The target, flavin prenyltransferase UbiX from Microbacteriaceae: MPRLVIGITGASGSSVAVRALELAREESVETHLVISSWGLVNLKHETGMTEGDLKPLASYTHSNRDLACEIASGSYRTDATLVVPCSARTLGTVANGTGDTLISRAADVALKERRRLVLALRESPLSPIHLRNALAVAEAGAFVVPMSPAFYTLPQSLDELFTSMAARLLDHAGVETSALPRWGEDLSLKRPPGSA

The starting binder, an 84-residue minibinder: MSEEERLERRQQSAKSDVFYMFYREAGKDPDVMEDIYDDPAVKEAFYRALETGDTAALEAALRRYLNDDEVDLFIRLFREVRNR

The two are predicted to dock like this:
């Protein structure tokens, strides 16, 4: 059973985070949810949801101030940490090791234990400082996956767009989901190649 | 849901609404907004002002972060939300 930390920070993109929780739940992933205070403000604005609405989508919910809980320790086995959306502040604190929140601590644990860390960066435009920080975390082993959707999938709704973005983030976190098109199941069987 | 839980939910909802409305209208840096939102003195003063209608303590707490015009805007939005 994979164990995934999902951190939600105060950048735009709350709908993608909700979809990531839903997809992980559908795949029976044990999720540990942490959401920052401004992440909750954005969540309410962008989706109408409260923390109480989000809690049933996760296996466990932790306070962003709780540095004594299990996911703050490298001795607690987790497979991946996904920060979605990842604010520029969170990117900087992870890049420099200066964070004092559970989300930043969980990201630090992922890096030092050489586990998967996926940062769904949402900031536009990016300053040279943001770009340097993104490079630093990538060199440390993180996936920096900007909140940049793939339009060639031809989504017919915002929900389809959010789903494809969440599914791709989960894939980088090592969580396979049926929401990703897979060769042989969704695309290739309906459009046979020139010599199967 | 207990009466205490229902009150807390209403207070959190009002705070979230006022802070987001102020953020959008004032054009503040979201990191600054998060710092204000998380300040325990601001939180306590905000909830007291919701209960009593007296905004003096909230205004004083906000001045750590906000200039006079921004405080005036915040209080105007606070009163709009409180009166709903």
């Amino acid at each position: 059973m994979p164990r995934l930390v999902i951190g939600i920070t105060g950048a735009s993109g709350s709908s993608v985070a909700v979809r990531a929780l839903e997809l992980a739940r559908e795949e029976s992933v044990e999720t540990h949810l942490v959401i920052s205070s401004w992440g909750l403000v954005n969540l309410k604005h962008e989706t109408g949801m409260t923390e109480g609405d989000l809690k049933p989508l996760a296996s466990y919910t932790h306070s962003n101030r709780d540095l004594a809980c299990e996911i703050a320790s490298g001795s607690y086995r987790t497979d991946a940490t996904l920060v979605v959306p990842c604010s520029a502040r969170t990117l900087g604190t992870v890049a420099n090791g200066t964070g004092d929140t559970l989300i930043s601590r969980a990201a630090d644990v992922a890096l030092k234990e050489r586990r998967r860390l996926v940062l769904a960066l949402r900031e536009s435009p990016l300053s040279p400082i943001h770009l340097r920080n993104a490079l630093a975390v990538a060199e440390a082993g993180a996936f920096v996956v900007p909140m940049s959707p793939a339009f060639y999938t031809l989504p017919q709704s915002l929900d389809e767009l959010f789903t494809s973005m969440a599914a791709r983030l989960l894939d980088h976190a090592g969580v396979e989901t049926s929401a990703l098109p897979r060769w042989g199941e969704d695309l290739s069987l309906k459009r046979p190649p020139g010599s199967a | 849901m207990s009466e205490e839980e229902r009150l807390e939910r209403r207070q959190q909802s009002a705070k979230s609404d006022v802070f987001y409305m102020f953020y959008r209208e004032a054009g503040k840096d979201p990191d600054v907004m998060e710092d204000i939102y998380d300040d325990p003195a601001v939180k306590e003063a905000f909830y007291r002002a919701l209960e009593t209608g007296d905004t003096a303590a909230l205004e004083a707490a906000l001045r750590r972060y906000l200039n006079d015009d921004e405080v005036d805007l915040f209080i105007r939005l606070f009163r709009e939300v409180r009166n709903r």

The site centred on a helical stretch of the target bearing S37, W38, V41, K44 and H45, with R89 nearby. From binder helix 1, S13 and D17 engaged target K44, while Y20 lay against target V41 and H45. From binder helix 2, D31, E34 and D35 formed salt bridges with target R89. Both helices gathered around the indole ring of target W38. All structures and binding outcomes described here were computed, and none was measured.

## Candidate 1: Y20S/M33F

When Y20S/M33F was made in the starting binder, the first incumbent, predicted binding fell sharply. Binder Y20 had rested against target V41 and H45 and hydrogen-bonded to the latter, whereas serine only grazed V41. Binder F33 kept methionine's contact with target W38 and also reached V41, and the pose shifted. The pair alone could not show which edit was responsible, and both were discarded.

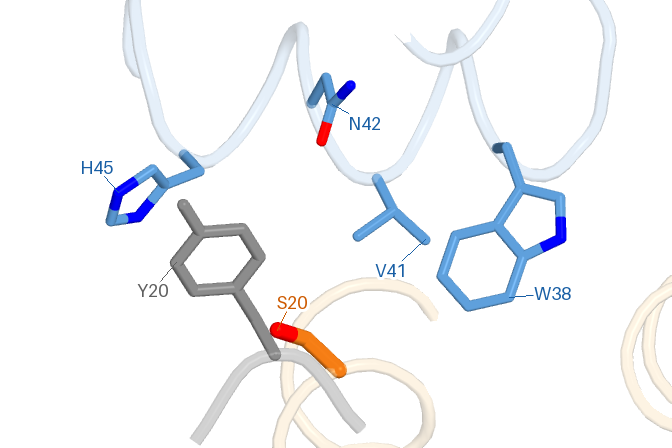
Y20S is shown with the old side chain in gray, the new one in orange, and target W38, V41, N42 and H45 in blue. Each close-up shows one of several predicted models, with close polar atoms joined by dashes; some don't hold up in repeat predictions, and the text doesn't count them.

## Candidate 2: E34D

Relative to the incumbent, E34D greatly weakened the modelled association. Binder E34 had hydrogen-bonded to target S36 and the W38 backbone, leaned on W38 and paired with R89. The variant could not be placed reliably. Aspartate keeps the charge but is one methylene shorter, which suggested that reach mattered here.

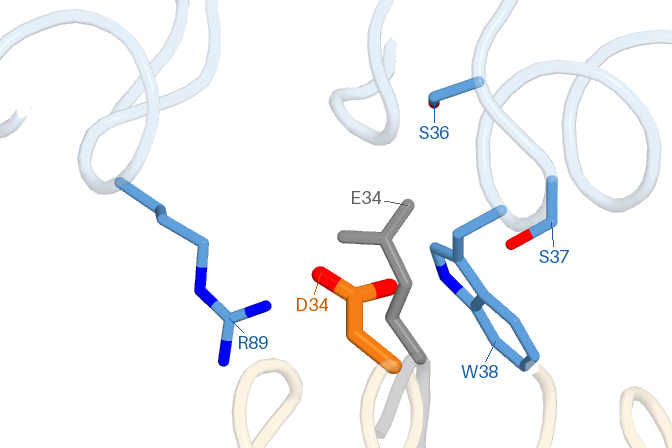
E34D is laid onto the earlier design's pose, beside target S36, S37, W38 and R89.

## Candidate 3: Y20T

For Y20T, the prediction was much weaker binding than the incumbent's. No dependable bound arrangement emerged. Threonine retains a hydroxyl, but it probably could not replace the broad ring that had covered target V41 and H45.

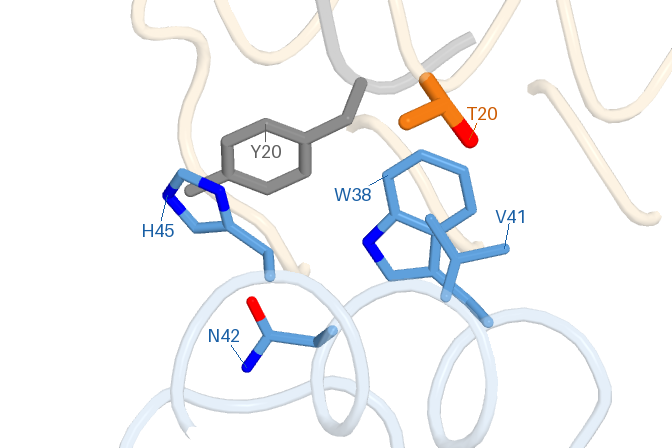
Y20T is shown with target W38, V41, N42 and H45.

## Candidate 4: M33F

According to the structural model, M33F alone greatly decreased binding. Binder M33 had nestled against target W38, and with phenylalanine the binder's placement became uncertain. A rigid, bulky ring may have fitted this space less readily than an aliphatic chain.

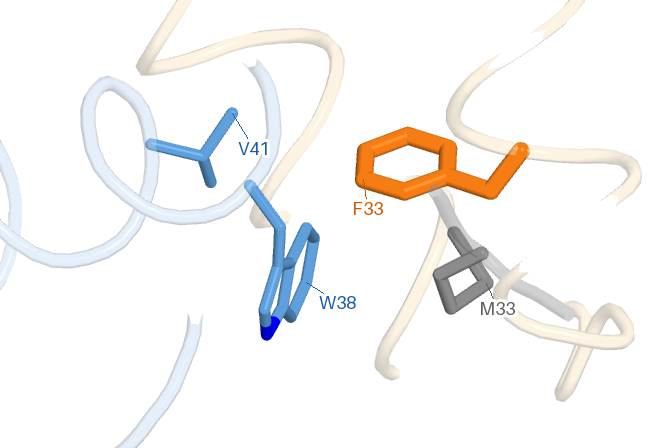
M33F appears beside target W38 and V41.

## Candidate 5: Y20V/R24H

Far weaker binding was computed for Y20V/R24H. Binder R24 had only brushed target H45, whereas Y20 had both packed against it and hydrogen-bonded to it. The variant gave no trustworthy complex. Loss of the ring was a plausible cause, as in Y20T, although an effect of R24H could not be excluded.

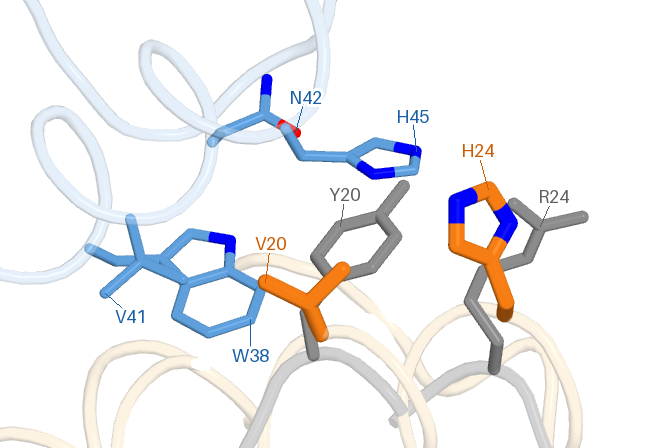
Y20V/R24H is shown near target W38, V41, N42 and H45.

## Candidate 6: Y23M

With Y23M in the binder, predicted binding dropped steeply. Binder Y23 had lain against target W38, and the methionine variant had no well-defined position on the target. Hydrophobicity alone seemed insufficient, perhaps because a flat ring suited the indole better. The starting binder remained the incumbent.

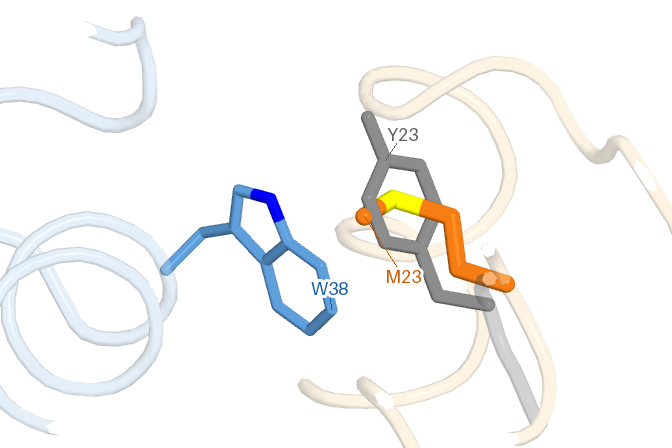
Y23M appears next to target W38.

## Candidate 7: Y37I

Compared with the incumbent, Y37I strengthened the predicted association. Binder Y37 had touched target S37, W38 and V41, and the smaller isoleucine kept S37 and W38. Elsewhere, binder R9 gained contacts with target G52 and D53, while some polar links disappeared, including the salt bridge from binder D31 to target R89. A compact branched side chain may have let the helices settle more favorably. Y37I was carried forward.

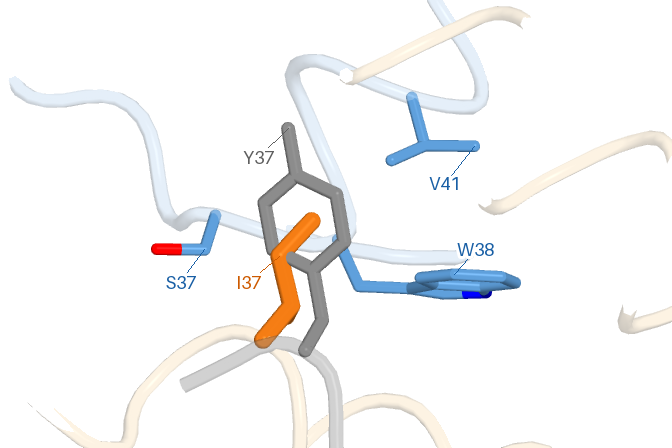
Y37I is shown with target S37, W38 and V41.

## Candidate 8: Y20W

The prediction for Y20W was essentially unchanged from the new incumbent's. Tryptophan still covered target V41 and H45 but lacked tyrosine's hydrogen bond to H45. This suggested that the position depended more on a large aromatic surface than on the hydroxyl. The incumbent kept Y20.

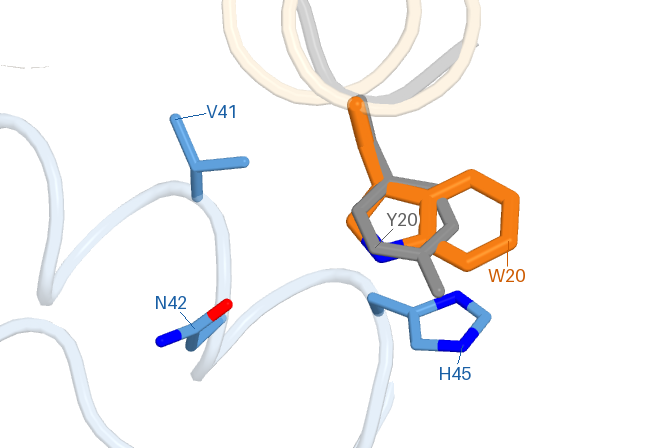
Y20W appears with target V41, N42 and H45.

## Candidate 9: S13G/I37Y

In the model, S13G/I37Y decreased binding substantially. Glycine removed the hydrogen bond from binder S13 to target K44. The restored tyrosine touched target S37 and V41 but no longer W38, and binder R9 lost its hold on target G52 and D53. Undoing the favorable Y37I was a likely contributor, but the two edits were not separated. Neither was kept.

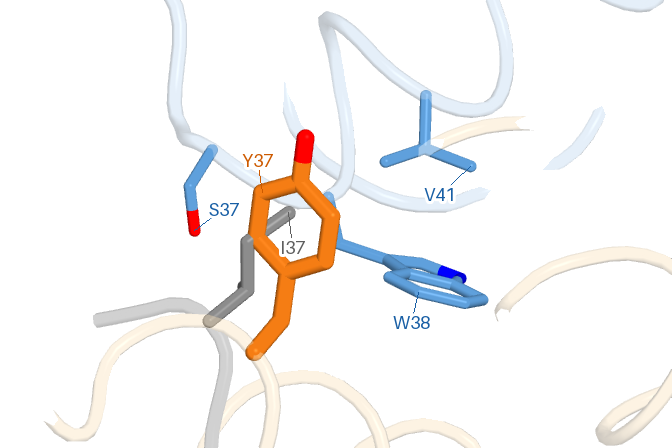
I37Y is shown beside target S37, W38 and V41.

## Candidate 10: E3P/R9N

Tighter binding was computed for E3P/R9N. Binder position 3 made no lasting target contact before or after. At binder position 9, arginine's contacts with target G52 and its salt bridge to D53 gave way to a hydrogen bond from asparagine to target T50. That exchange did not obviously explain the gain, and neither edit could be credited alone. Both entered the incumbent.

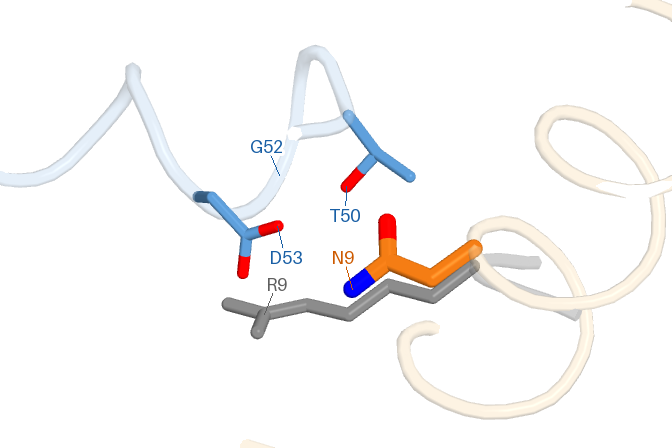
R9N appears with target T50, G52 and D53.

## Candidate 11: P30W/E34H

When P30W/E34H was introduced, predicted binding went down. Binder W30 packed against target W38, which proline had scarcely reached. Binder H34 touched target W38 and R89 but lacked glutamate's salt bridge, while binder D31 traded its other R89 contacts for one. The added packing may not have repaid the lost charge at position 34, although the tryptophan could also have been costly. The incumbent stood.

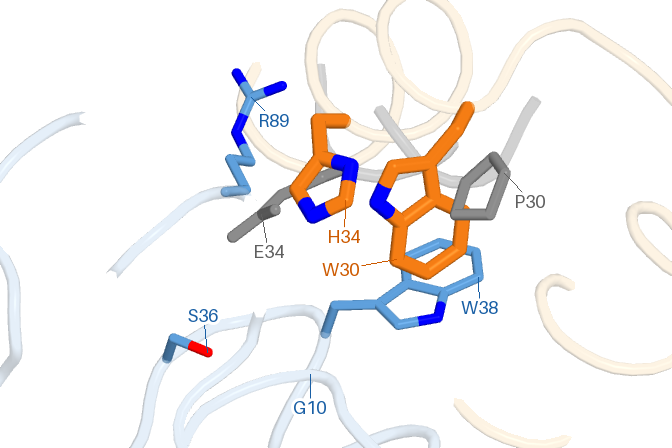
P30W/E34H is shown with target G10, S36, W38 and R89.

## Candidate 12: S13G/M33L

Relative to the incumbent, S13G/M33L strengthened the modelled association. Binder G13 gave up serine's hydrogen bond to target K44, and L33 preserved the packing against target W38. Around them, binder D17 gained packing with target K44, binder P30 settled against target W38, and binder E34 regained its hydrogen bond to target S36. These changes suggested a closer overall fit, attributable only to the pair. Both edits were carried forward.

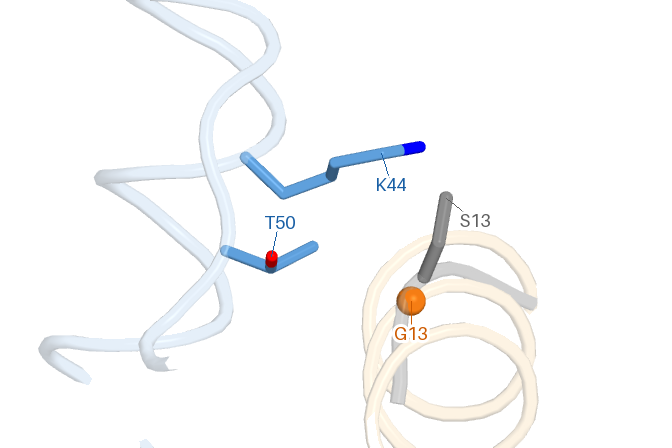
S13G appears near target K44 and T50.

## Candidate 13: Q12D

For Q12D, predicted binding was about level with the incumbent's. Binder Q12 had touched target L40 and T50 and hydrogen-bonded to the E51 backbone. Aspartate made no persistent contact, and binder N9 lost a hydrogen bond that it had by then formed to the backbone of target G52. These contacts apparently added little on balance. Q12 stayed.

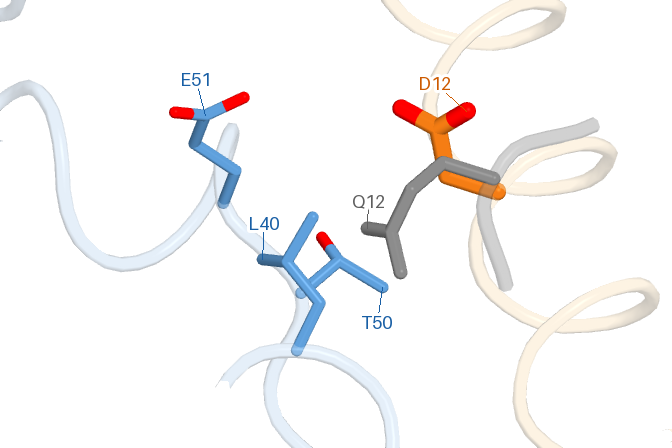
Q12D is shown with target L40, T50 and E51.

## Candidate 14: G13E

According to the structural model, G13E decreased binding. Glutamate pressed against target K44 and T50, which glycine had hardly touched, but formed no salt bridge. Packing was lost between binder S16 and target V41, binder D17 and target K44, and binder P30 and target W38. The longer side chain may have propped the binder away from the surface. The edit was dropped.

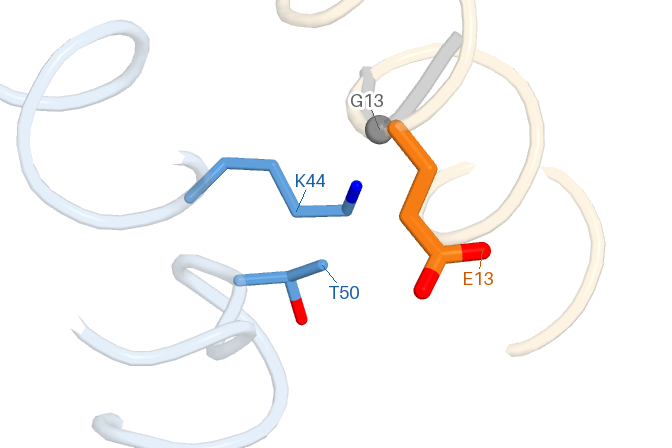
G13E appears beside target K44 and T50.

## Candidate 15: Q12F/Y20N

Much weaker binding was computed for Q12F/Y20N, and the pair was set aside. The complex was too uncertain for new contacts to be assigned. Removing the binder's ring from target V41 and H45 again offered the simplest explanation, although phenylalanine at binder position 12 was never tried alone.

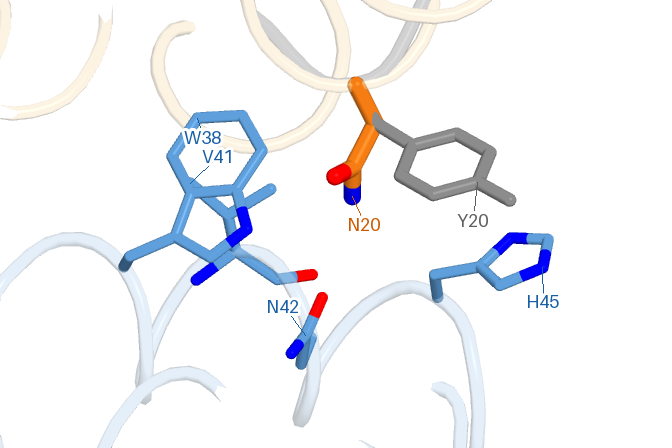
Y20N is laid onto the earlier design's pose, near target W38, V41, N42 and H45.

## Candidate 16: G13S/Y23H

With G13S/Y23H in the binder, predicted binding stayed roughly where it was. Serine restored the hydrogen bond to target K44, histidine maintained the packing against target W38, and binder N9 lost its hydrogen bond to target G52. The contrast with Y23M suggested that a smaller aromatic ring could serve at position 23, though the two edits might have offset each other. The incumbent was retained.

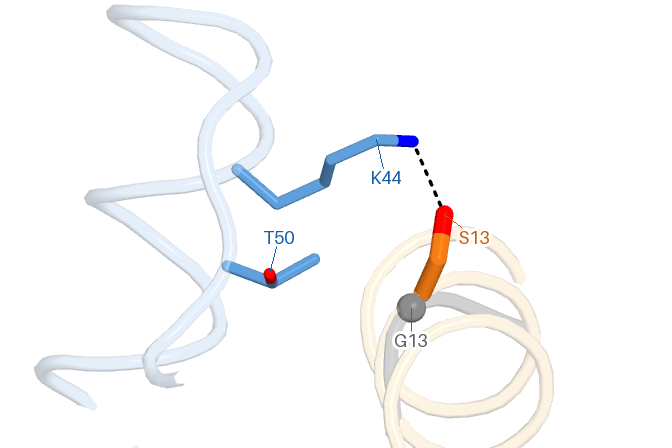
G13S is shown with target K44 and T50.

## Candidate 17: P30F/E34D

Compared with the incumbent, P30F/E34D greatly weakened the predicted association. Binder F30 touched target W38, as proline had. Binder D34 kept the salt bridge to target R89 but lost the packing against W38 and the hydrogen bonds to S36 and the W38 backbone. Together with the result for E34D alone, this suggested that charge without reach was insufficient, while the share due to P30F remained unknown. Neither edit was adopted.

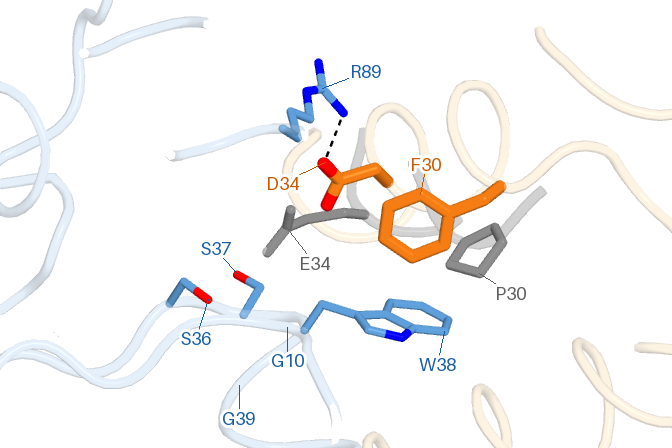
P30F/E34D appears with target residues including S36, S37, W38 and R89.

## The resulting design

The best design was candidate 12, which carried E3P/R9N/S13G/M33L/Y37I and was predicted to bind far better than the starting binder, with a confidently modelled interface.

Its sequence: MSPEERLENRQQGAKSDVFYMFYREAGKDPDVLEDIIDDPAVKEAFYRALETGDTAALEAALRRYLNDDEVDLFIRLFREVRNR

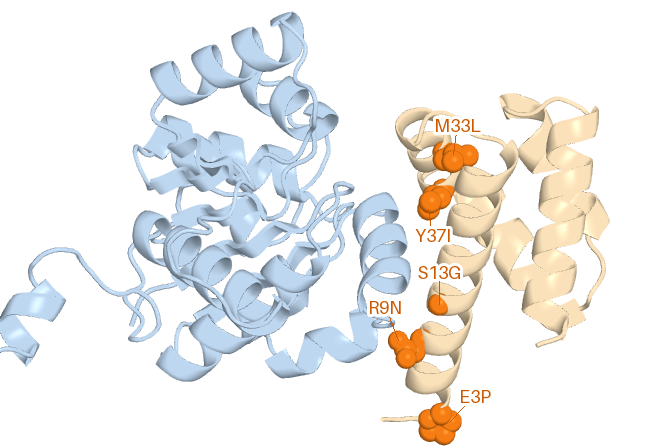
The whole final complex is shown with the target in pale blue, the binder in pale orange, and side chains that differ from the start as orange spheres.

## What the target wanted from a binder

The predictions favored close packing around target W38, V41 and H45, flanked by acidic binder residues: D17 facing target K44, and D31, E34 and D35 facing target R89. Of these acids only E34 was varied, and glutamate was preferred, apparently because it could reach target S36 and the W38 backbone while pairing with R89.

Binder position 20 called for a large aromatic ring, either tyrosine or tryptophan. Around target W38, alongside the unedited binder F19, the predictions favored a ring at position 23, an aliphatic chain such as leucine or methionine at 33, and isoleucine over tyrosine at 37. Binder position 13 was best kept small, and position 12 tolerated the loss of its contacts. Binder P3 and N9 were supported only as a pair.

The predictions argued against small side chains at binder position 20, methionine at 23, phenylalanine at 33, aspartate at 34 and glutamate at 13. Large rings at position 30 appeared only in unfavorable pairs that also replaced E34, so their own effect remained unresolved.